# Substitutions in a minibinder against a putative restriction endonuclease

The target was a putative restriction endonuclease from Actinoplanes.

Target sequence: MFAWFLINGYGPEQVVTDCGIDVGGGRVPDLTVWAKGQPPRPARSSHAGTAGLLLAVEVVSKGSEVVDRVVKKIEYAKAGIPNYWVVERDGVTTVHRHHLDGVTREYQLEAEGVQPLAWLLSTAPDL

Starting binder sequence: DFLDSLSREEARRYLRRRLRRFFDDLEDIVEDIGRERGPEFYRILRRRLRRQRRDTYRFFFRELDEEDEEEEEGEEGRRDFRRRLRRILRLLD

All structures and effects on binding were computed, not measured.

## 1. L26→I

The L26→I mutant was predicted to be inconsequential for binding, so the starting design remained the incumbent. In binder helix 1, leucine lay against target A3 and I7, and isoleucine reached the same pair. This hydrophobic patch apparently accepted either branching pattern.

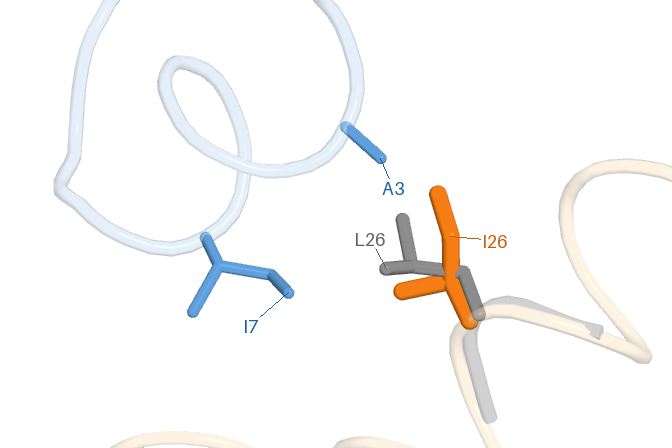
L26→I, with the old side chain in gray, the new one in orange and target A3 and I7 in blue. Each close-up shows one of several predicted models, with close polar atoms joined by dashes; the text counts only contacts that most of the models share.

## 2. I29→L/R90→K

Against the incumbent, I29→L/R90→K was predicted to bind better, and both substitutions were carried forward. In binder helix 1, I29 had grazed target I7, while leucine made no consistent contact. In helix 3, K90 kept arginine's packing against target T17 and D18 and its salt bridge to D18, but lost the one to D30. These contacts did not explain the gain, and neither substitution was tested alone.

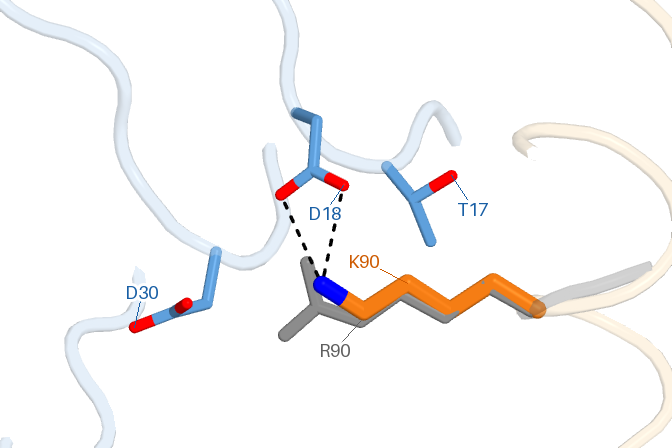
R90→K beside target T17, D18 and D30.

## 3. R83→W

R83→W was predicted to strengthen binding and joined the incumbent. Neither side chain at this helix 3 position contacted the target consistently in this comparison. One turn along, binder R87 moved its hydrogen bond from the backbone of target D18 to that of T17. The bulky indole may have adjusted how the helix sat.

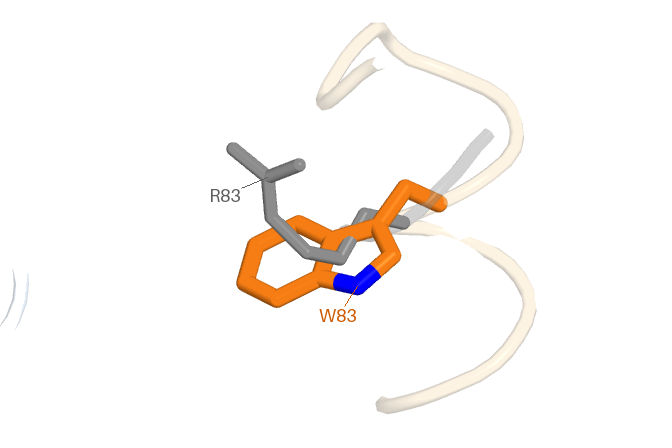
R83→W, with no target residue near enough to be drawn.

## 4. D80→E

The computed verdict on D80→E was neutral, and it was not kept. Aspartate in binder helix 3 had no regular partner, whereas the longer glutamate formed a salt bridge with target R44 and a hydrogen bond to its backbone. Binder E76 and R79 also engaged R44, and binder R87 settled against target T17, while binder Q52 lost its packing with target L6. Exposed charge pairs often barely repay the cost of shedding water, which may be why the extra contacts brought nothing.

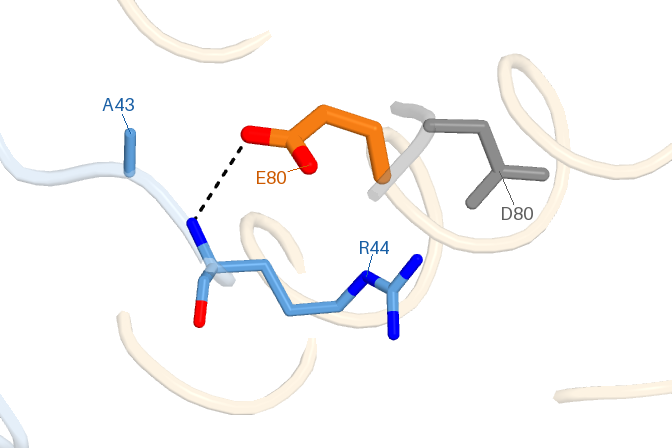
D80→E beside target A43 and R44.

## 5. F60→Y

Predicted binding for F60→Y was far worse than the incumbent's. Phenylalanine in binder helix 2 had rested against target F2, but the mutant could not be placed reliably on the target. Tyrosine adds only a hydroxyl, so a plausible cause was a polar group entering a hydrophobic contact without a hydrogen-bonding partner.

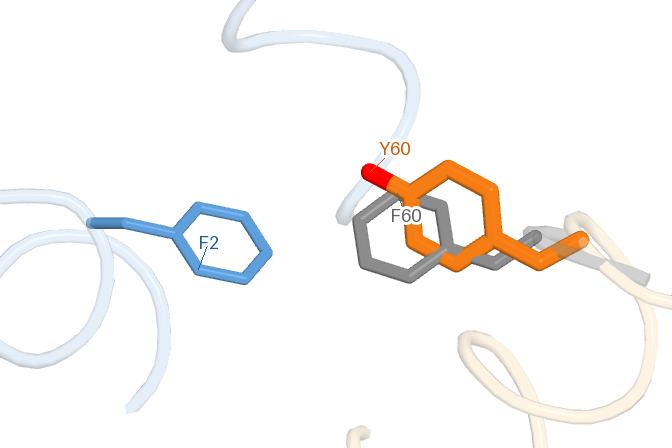
F60→Y laid onto the earlier design's pose, with target F2.

## 6. D55→F

D55→F was predicted to leave binding unchanged, and the incumbent stood. Both aspartate and phenylalanine in binder helix 2 touched target P12. Aromatic rings often stack well on proline, but this one found no additional partner and offered no evident advantage.

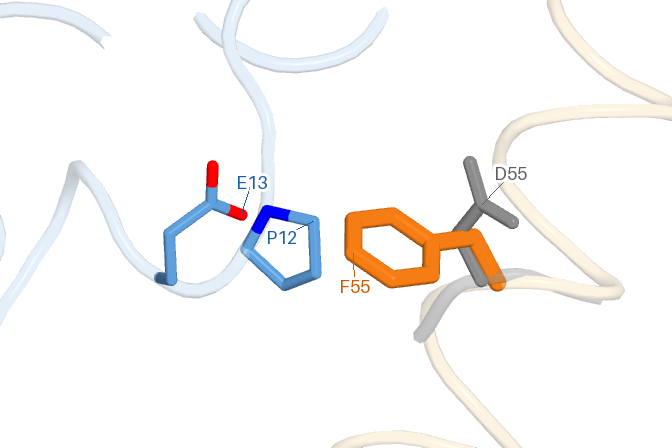
D55→F beside target P12 and E13.

## 7. D55→Y/F60→Y

The D55→Y/F60→Y mutant was modelled as strongly detrimental. These helix 2 positions had contacted target P12 and F2, respectively, and with two tyrosines no dependable binding arrangement emerged. F60→Y had done similar damage alone, so it was the likely cause, and D55→Y did not rescue it.

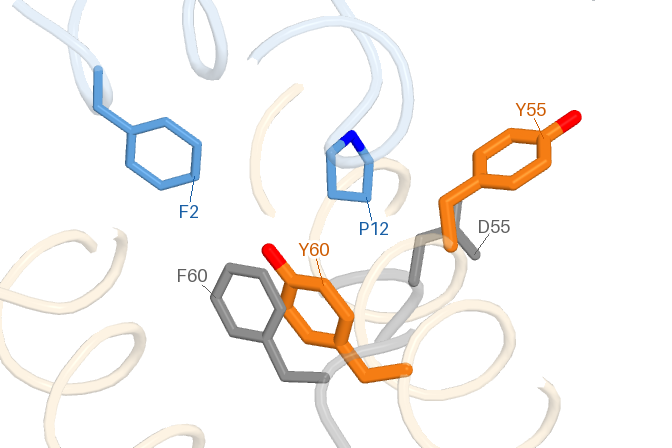
D55→Y/F60→Y with target F2 and P12.

## 8. F23→L

Compared with the incumbent, F23→L was expected to bind far worse. Phenylalanine in binder helix 1 had pressed against target L6, and with leucine the binder's placement became uncertain. Leucine is also hydrophobic, which suggested that the ring's reach or flat shape mattered.

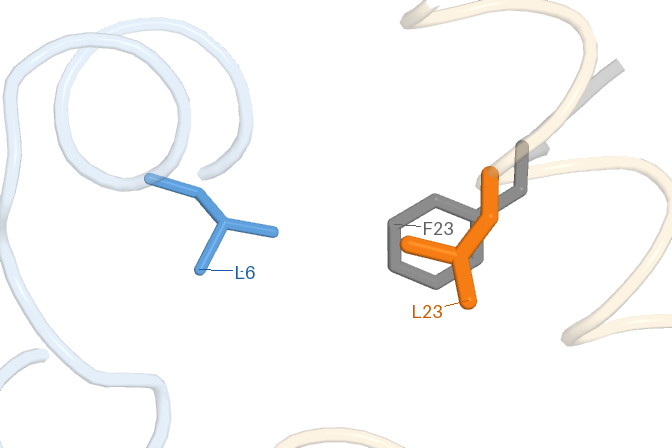
F23→L beside target L6.

## 9. R48→Y

R48→Y was predicted to weaken binding. Arginine in binder helix 2 had lain across target I7 and G9 and hydrogen-bonded to the I7 backbone. Tyrosine kept that packing but bonded to the backbone of target L6 and G9 instead, and binder D55 lost touch with target P12. Arginine may have better suited this end of the target helix, since exposed backbone carbonyls favor a flexible, positively charged donor.

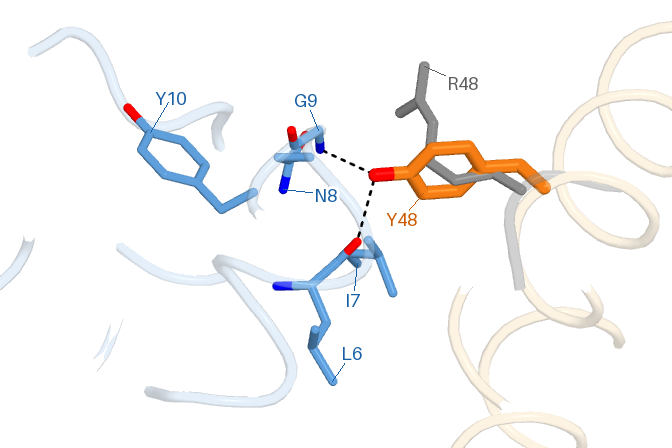
R48→Y with target L6, I7, N8, G9 and Y10.

## 10. L92→F

The prediction for L92→F was a large loss of binding. Near the end of binder helix 3, both residues contacted target F2. With the larger ring, however, binder T56 lost target F2, binder D55 lost target P12, and binder F60 gained P12. The extra bulk probably crowded the cluster around F2 and disturbed helix 2.

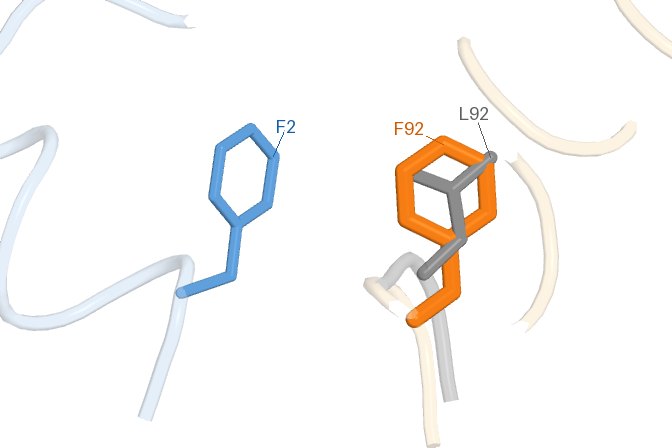
L92→F beside target F2.

## 11. R87→I/L91→W

Set against the incumbent, R87→I/L91→W had far worse computed binding. In binder helix 3, R87 had hydrogen-bonded with target T17, while L91 nestled among target F2, V15 and T17. The mutant gave no trustworthy complex. Isoleucine cannot form side-chain hydrogen bonds, and tryptophan may have been too large, but the two effects could not be separated here.

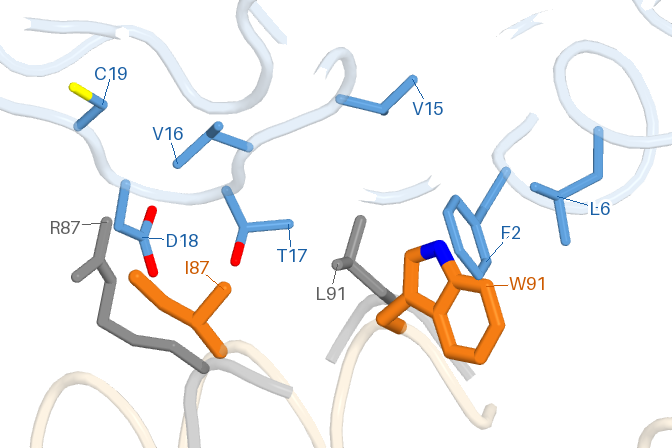
R87→I/L91→W laid onto the earlier design's pose, with target residues including F2, V15 and T17.

## 12. F59→Y

F59→Y was predicted to weaken binding greatly. Phenylalanine in binder helix 2 had covered target P12 and E13, and the mutant could not be positioned with confidence. The old contacts gave no clear reason why an added hydroxyl should cost this design so much.

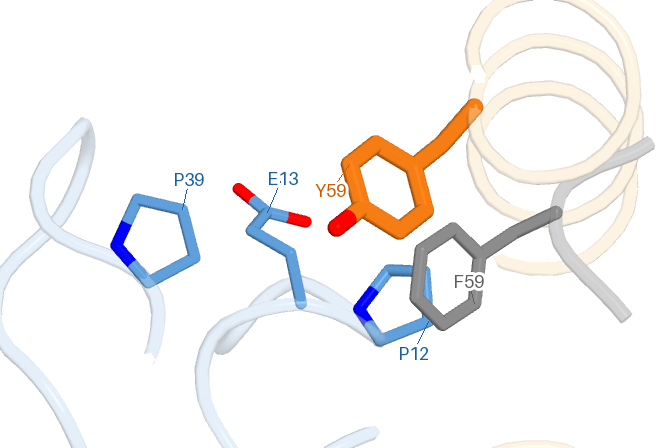
F59→Y with target P12, E13 and P39.

## 13. R87→M

The computed verdict on R87→M was strongly detrimental. Arginine in binder helix 3 had hydrogen-bonded to target T17 through both its backbone and its side chain, and methionine left the binding mode unresolved. It offers length without arginine's charge or donor groups, so those polar features probably mattered. Their loss could also have contributed in mutant 11.

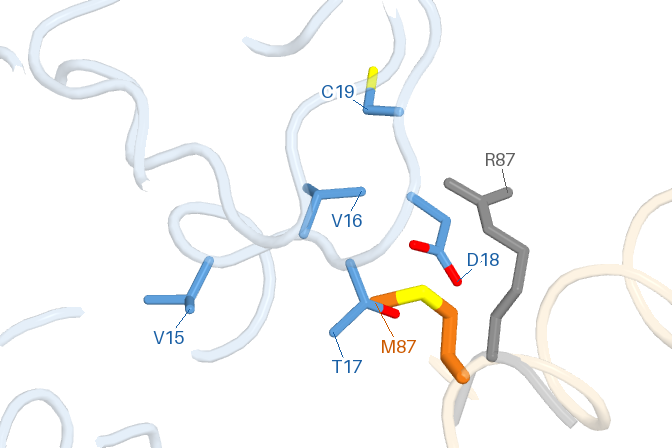
R87→M laid onto the earlier design's pose, with target V15 through C19.

## 14. R37→V

Relative to the incumbent, R37→V was predicted to bind far worse. Arginine in binder helix 1 had only brushed target S122, yet the mutant had no reliable placement. So faint a contact did not explain the result. Valine's β-branched side chain is poorly suited to helices and may have unsettled the binder itself.

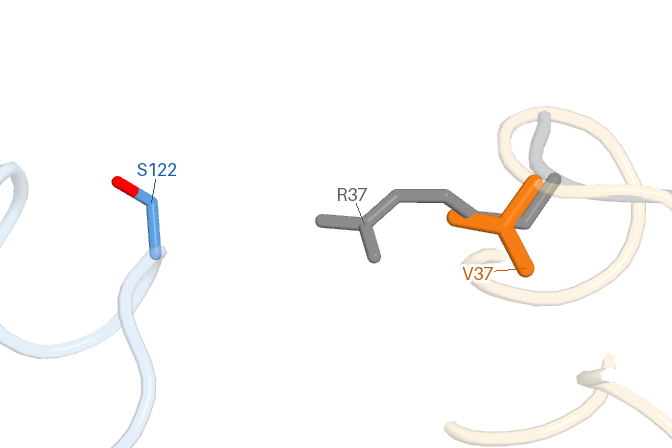
R37→V laid onto the earlier design's pose, with target S122.

## 15. E67→V

E67→V was predicted to strengthen binding and was carried forward. Neither residue in this binder loop made a lasting contact with the target. Elsewhere, binder E76 and K90 gained salt bridges to target R44 and D30, respectively, and binder R87 came against target D18. The effect looked indirect, perhaps arising from how the loop positioned helix 3.

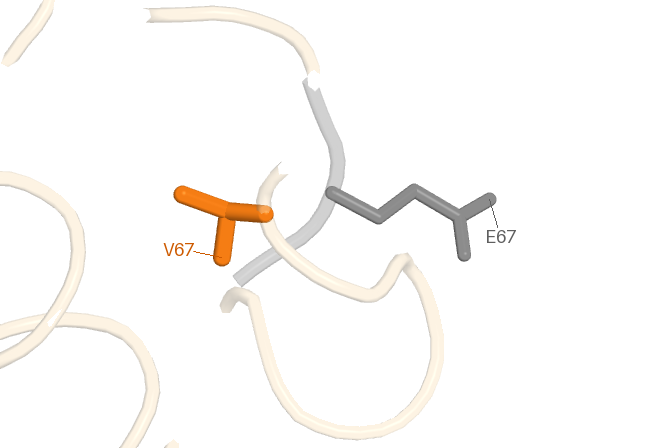
E67→V, with no target residue near enough to be drawn.

## 16. I44→F

I44→F was modelled as inconsequential and was not adopted. Neither isoleucine nor phenylalanine at this helix 2 position engaged the target consistently, so the larger side chain apparently had nothing to add to the interface.

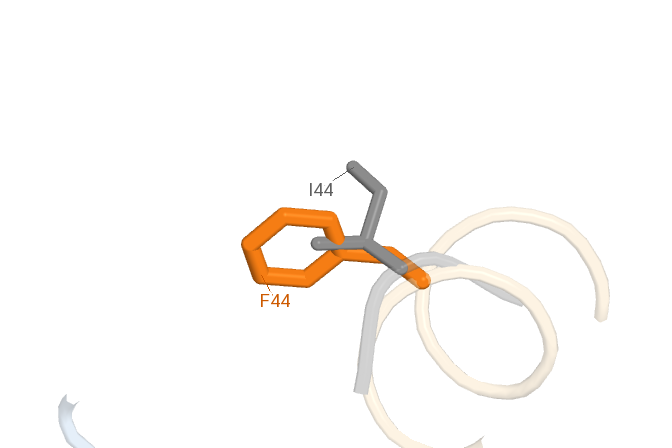
I44→F, with no target residue close enough to appear.

## 17. L45→V

Predicted binding for L45→V was worse than the incumbent's. Both side chains in binder helix 2 only skimmed target I7. Binder V30 gained contact with I7, but binder R48 lost its packing there, and binder D55 lost target P12. The shorter, β-branched valine may have changed how helix 2 was seated.

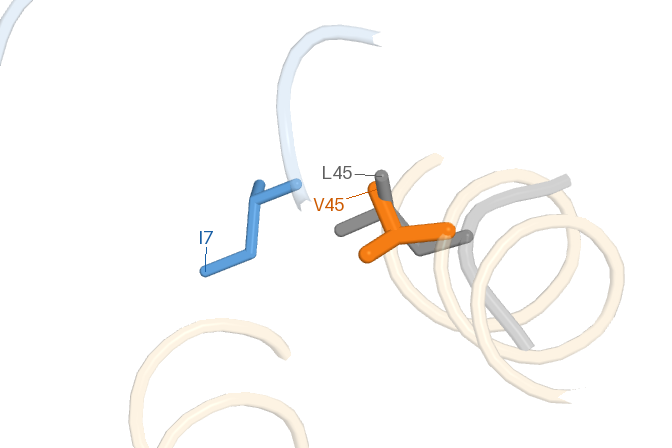
L45→V beside target I7.

## 18. L29→I/L45→W

L29→I/L45→W was predicted to weaken binding. Binder position 29 in helix 1 remained at the fringe of target I7, while W45 in helix 2 made fuller contact with I7 than leucine had. Meanwhile, binder R48 lost its packing with target I7 and G9, and binder D55 lost target P12. Tryptophan may have displaced useful neighbors, though the reversion at position 29 could have shared the blame.

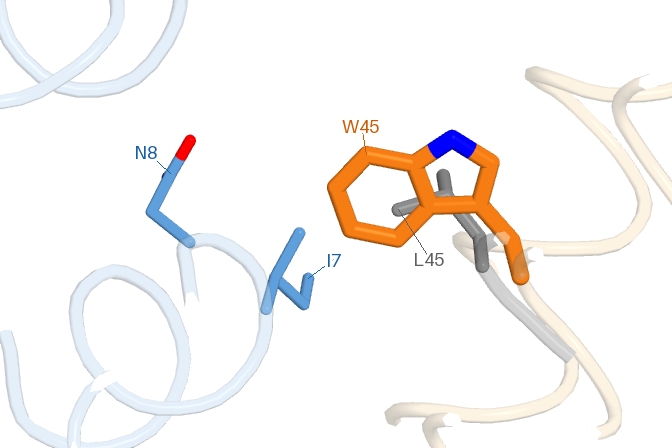
L45→W beside target I7 and N8.

## 19. F59→Y

Made on the current incumbent, F59→Y was predicted to be neutral and was not kept. Tyrosine in binder helix 2 covered target P12 and E13 just as phenylalanine had. Mutant 12 had fared far worse and differed only in lacking E67→V, so tolerance of the hydroxyl seemed to depend on the rest of the binder.

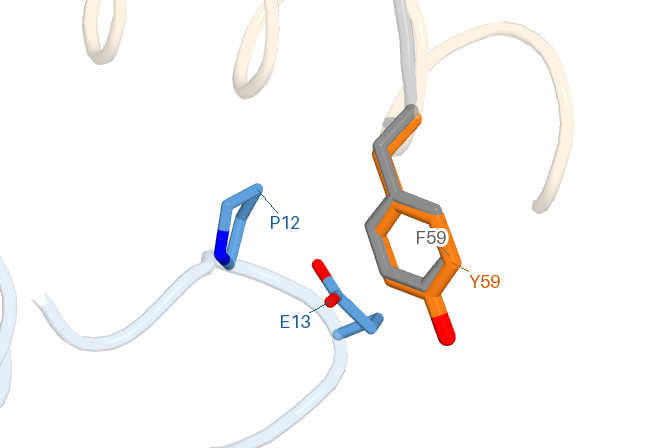
F59→Y beside target P12 and E13.

## The final design and what the predictions favored

The best design was mutant 15, which carried I29→L/E67→V/R83→W/R90→K. It was predicted to bind far better than the starting design, with a confidently modelled interface.

Final binder sequence: DFLDSLSREEARRYLRRRLRRFFDDLEDLVEDIGRERGPEFYRILRRRLRRQRRDTYRFFFRELDEVDEEEEEGEEGRRDFRWRLRRILKLLD

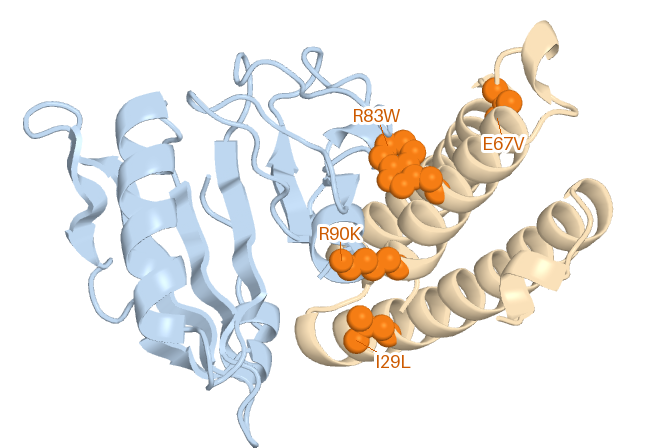
The whole final complex, with the target in pale blue, the binder in pale orange and side chains that differ from the start as orange spheres.

The predictions favored a closely fitted hydrophobic core. Binder F22, T56, F60, L91 and L92 surrounded target F2, while binder F22, F23 and L26 covered target L6 and I7. Phenylalanine was preferred at binder positions 23 and 60 and leucine at 92, whereas position 26 also accepted isoleucine. Over target P12 and E13, phenylalanine was the safer ring at binder position 59.

Around that core, the favored design held the target backbone with polar side chains: binder R48 bonded to target I7, Q52 to target L6 and Y10, and R87 to target T17. Arginine beat the replacements tried at 48 and 87. Binder K90 paired with target D18 and D30, and binder E76 with target R44. Binder W83 lay against target P42, A43 and R44 in the final complex, although those contacts were not evident when it was introduced.

The predictions argued against a hydroxyl at binder position 60, a smaller side chain at 23, extra bulk at 92 and valine at helical positions 37 and 45. They favored keeping the core and its backbone hydrogen bonds intact while varying the edges and the loop, and judging each substitution in the design that would carry it.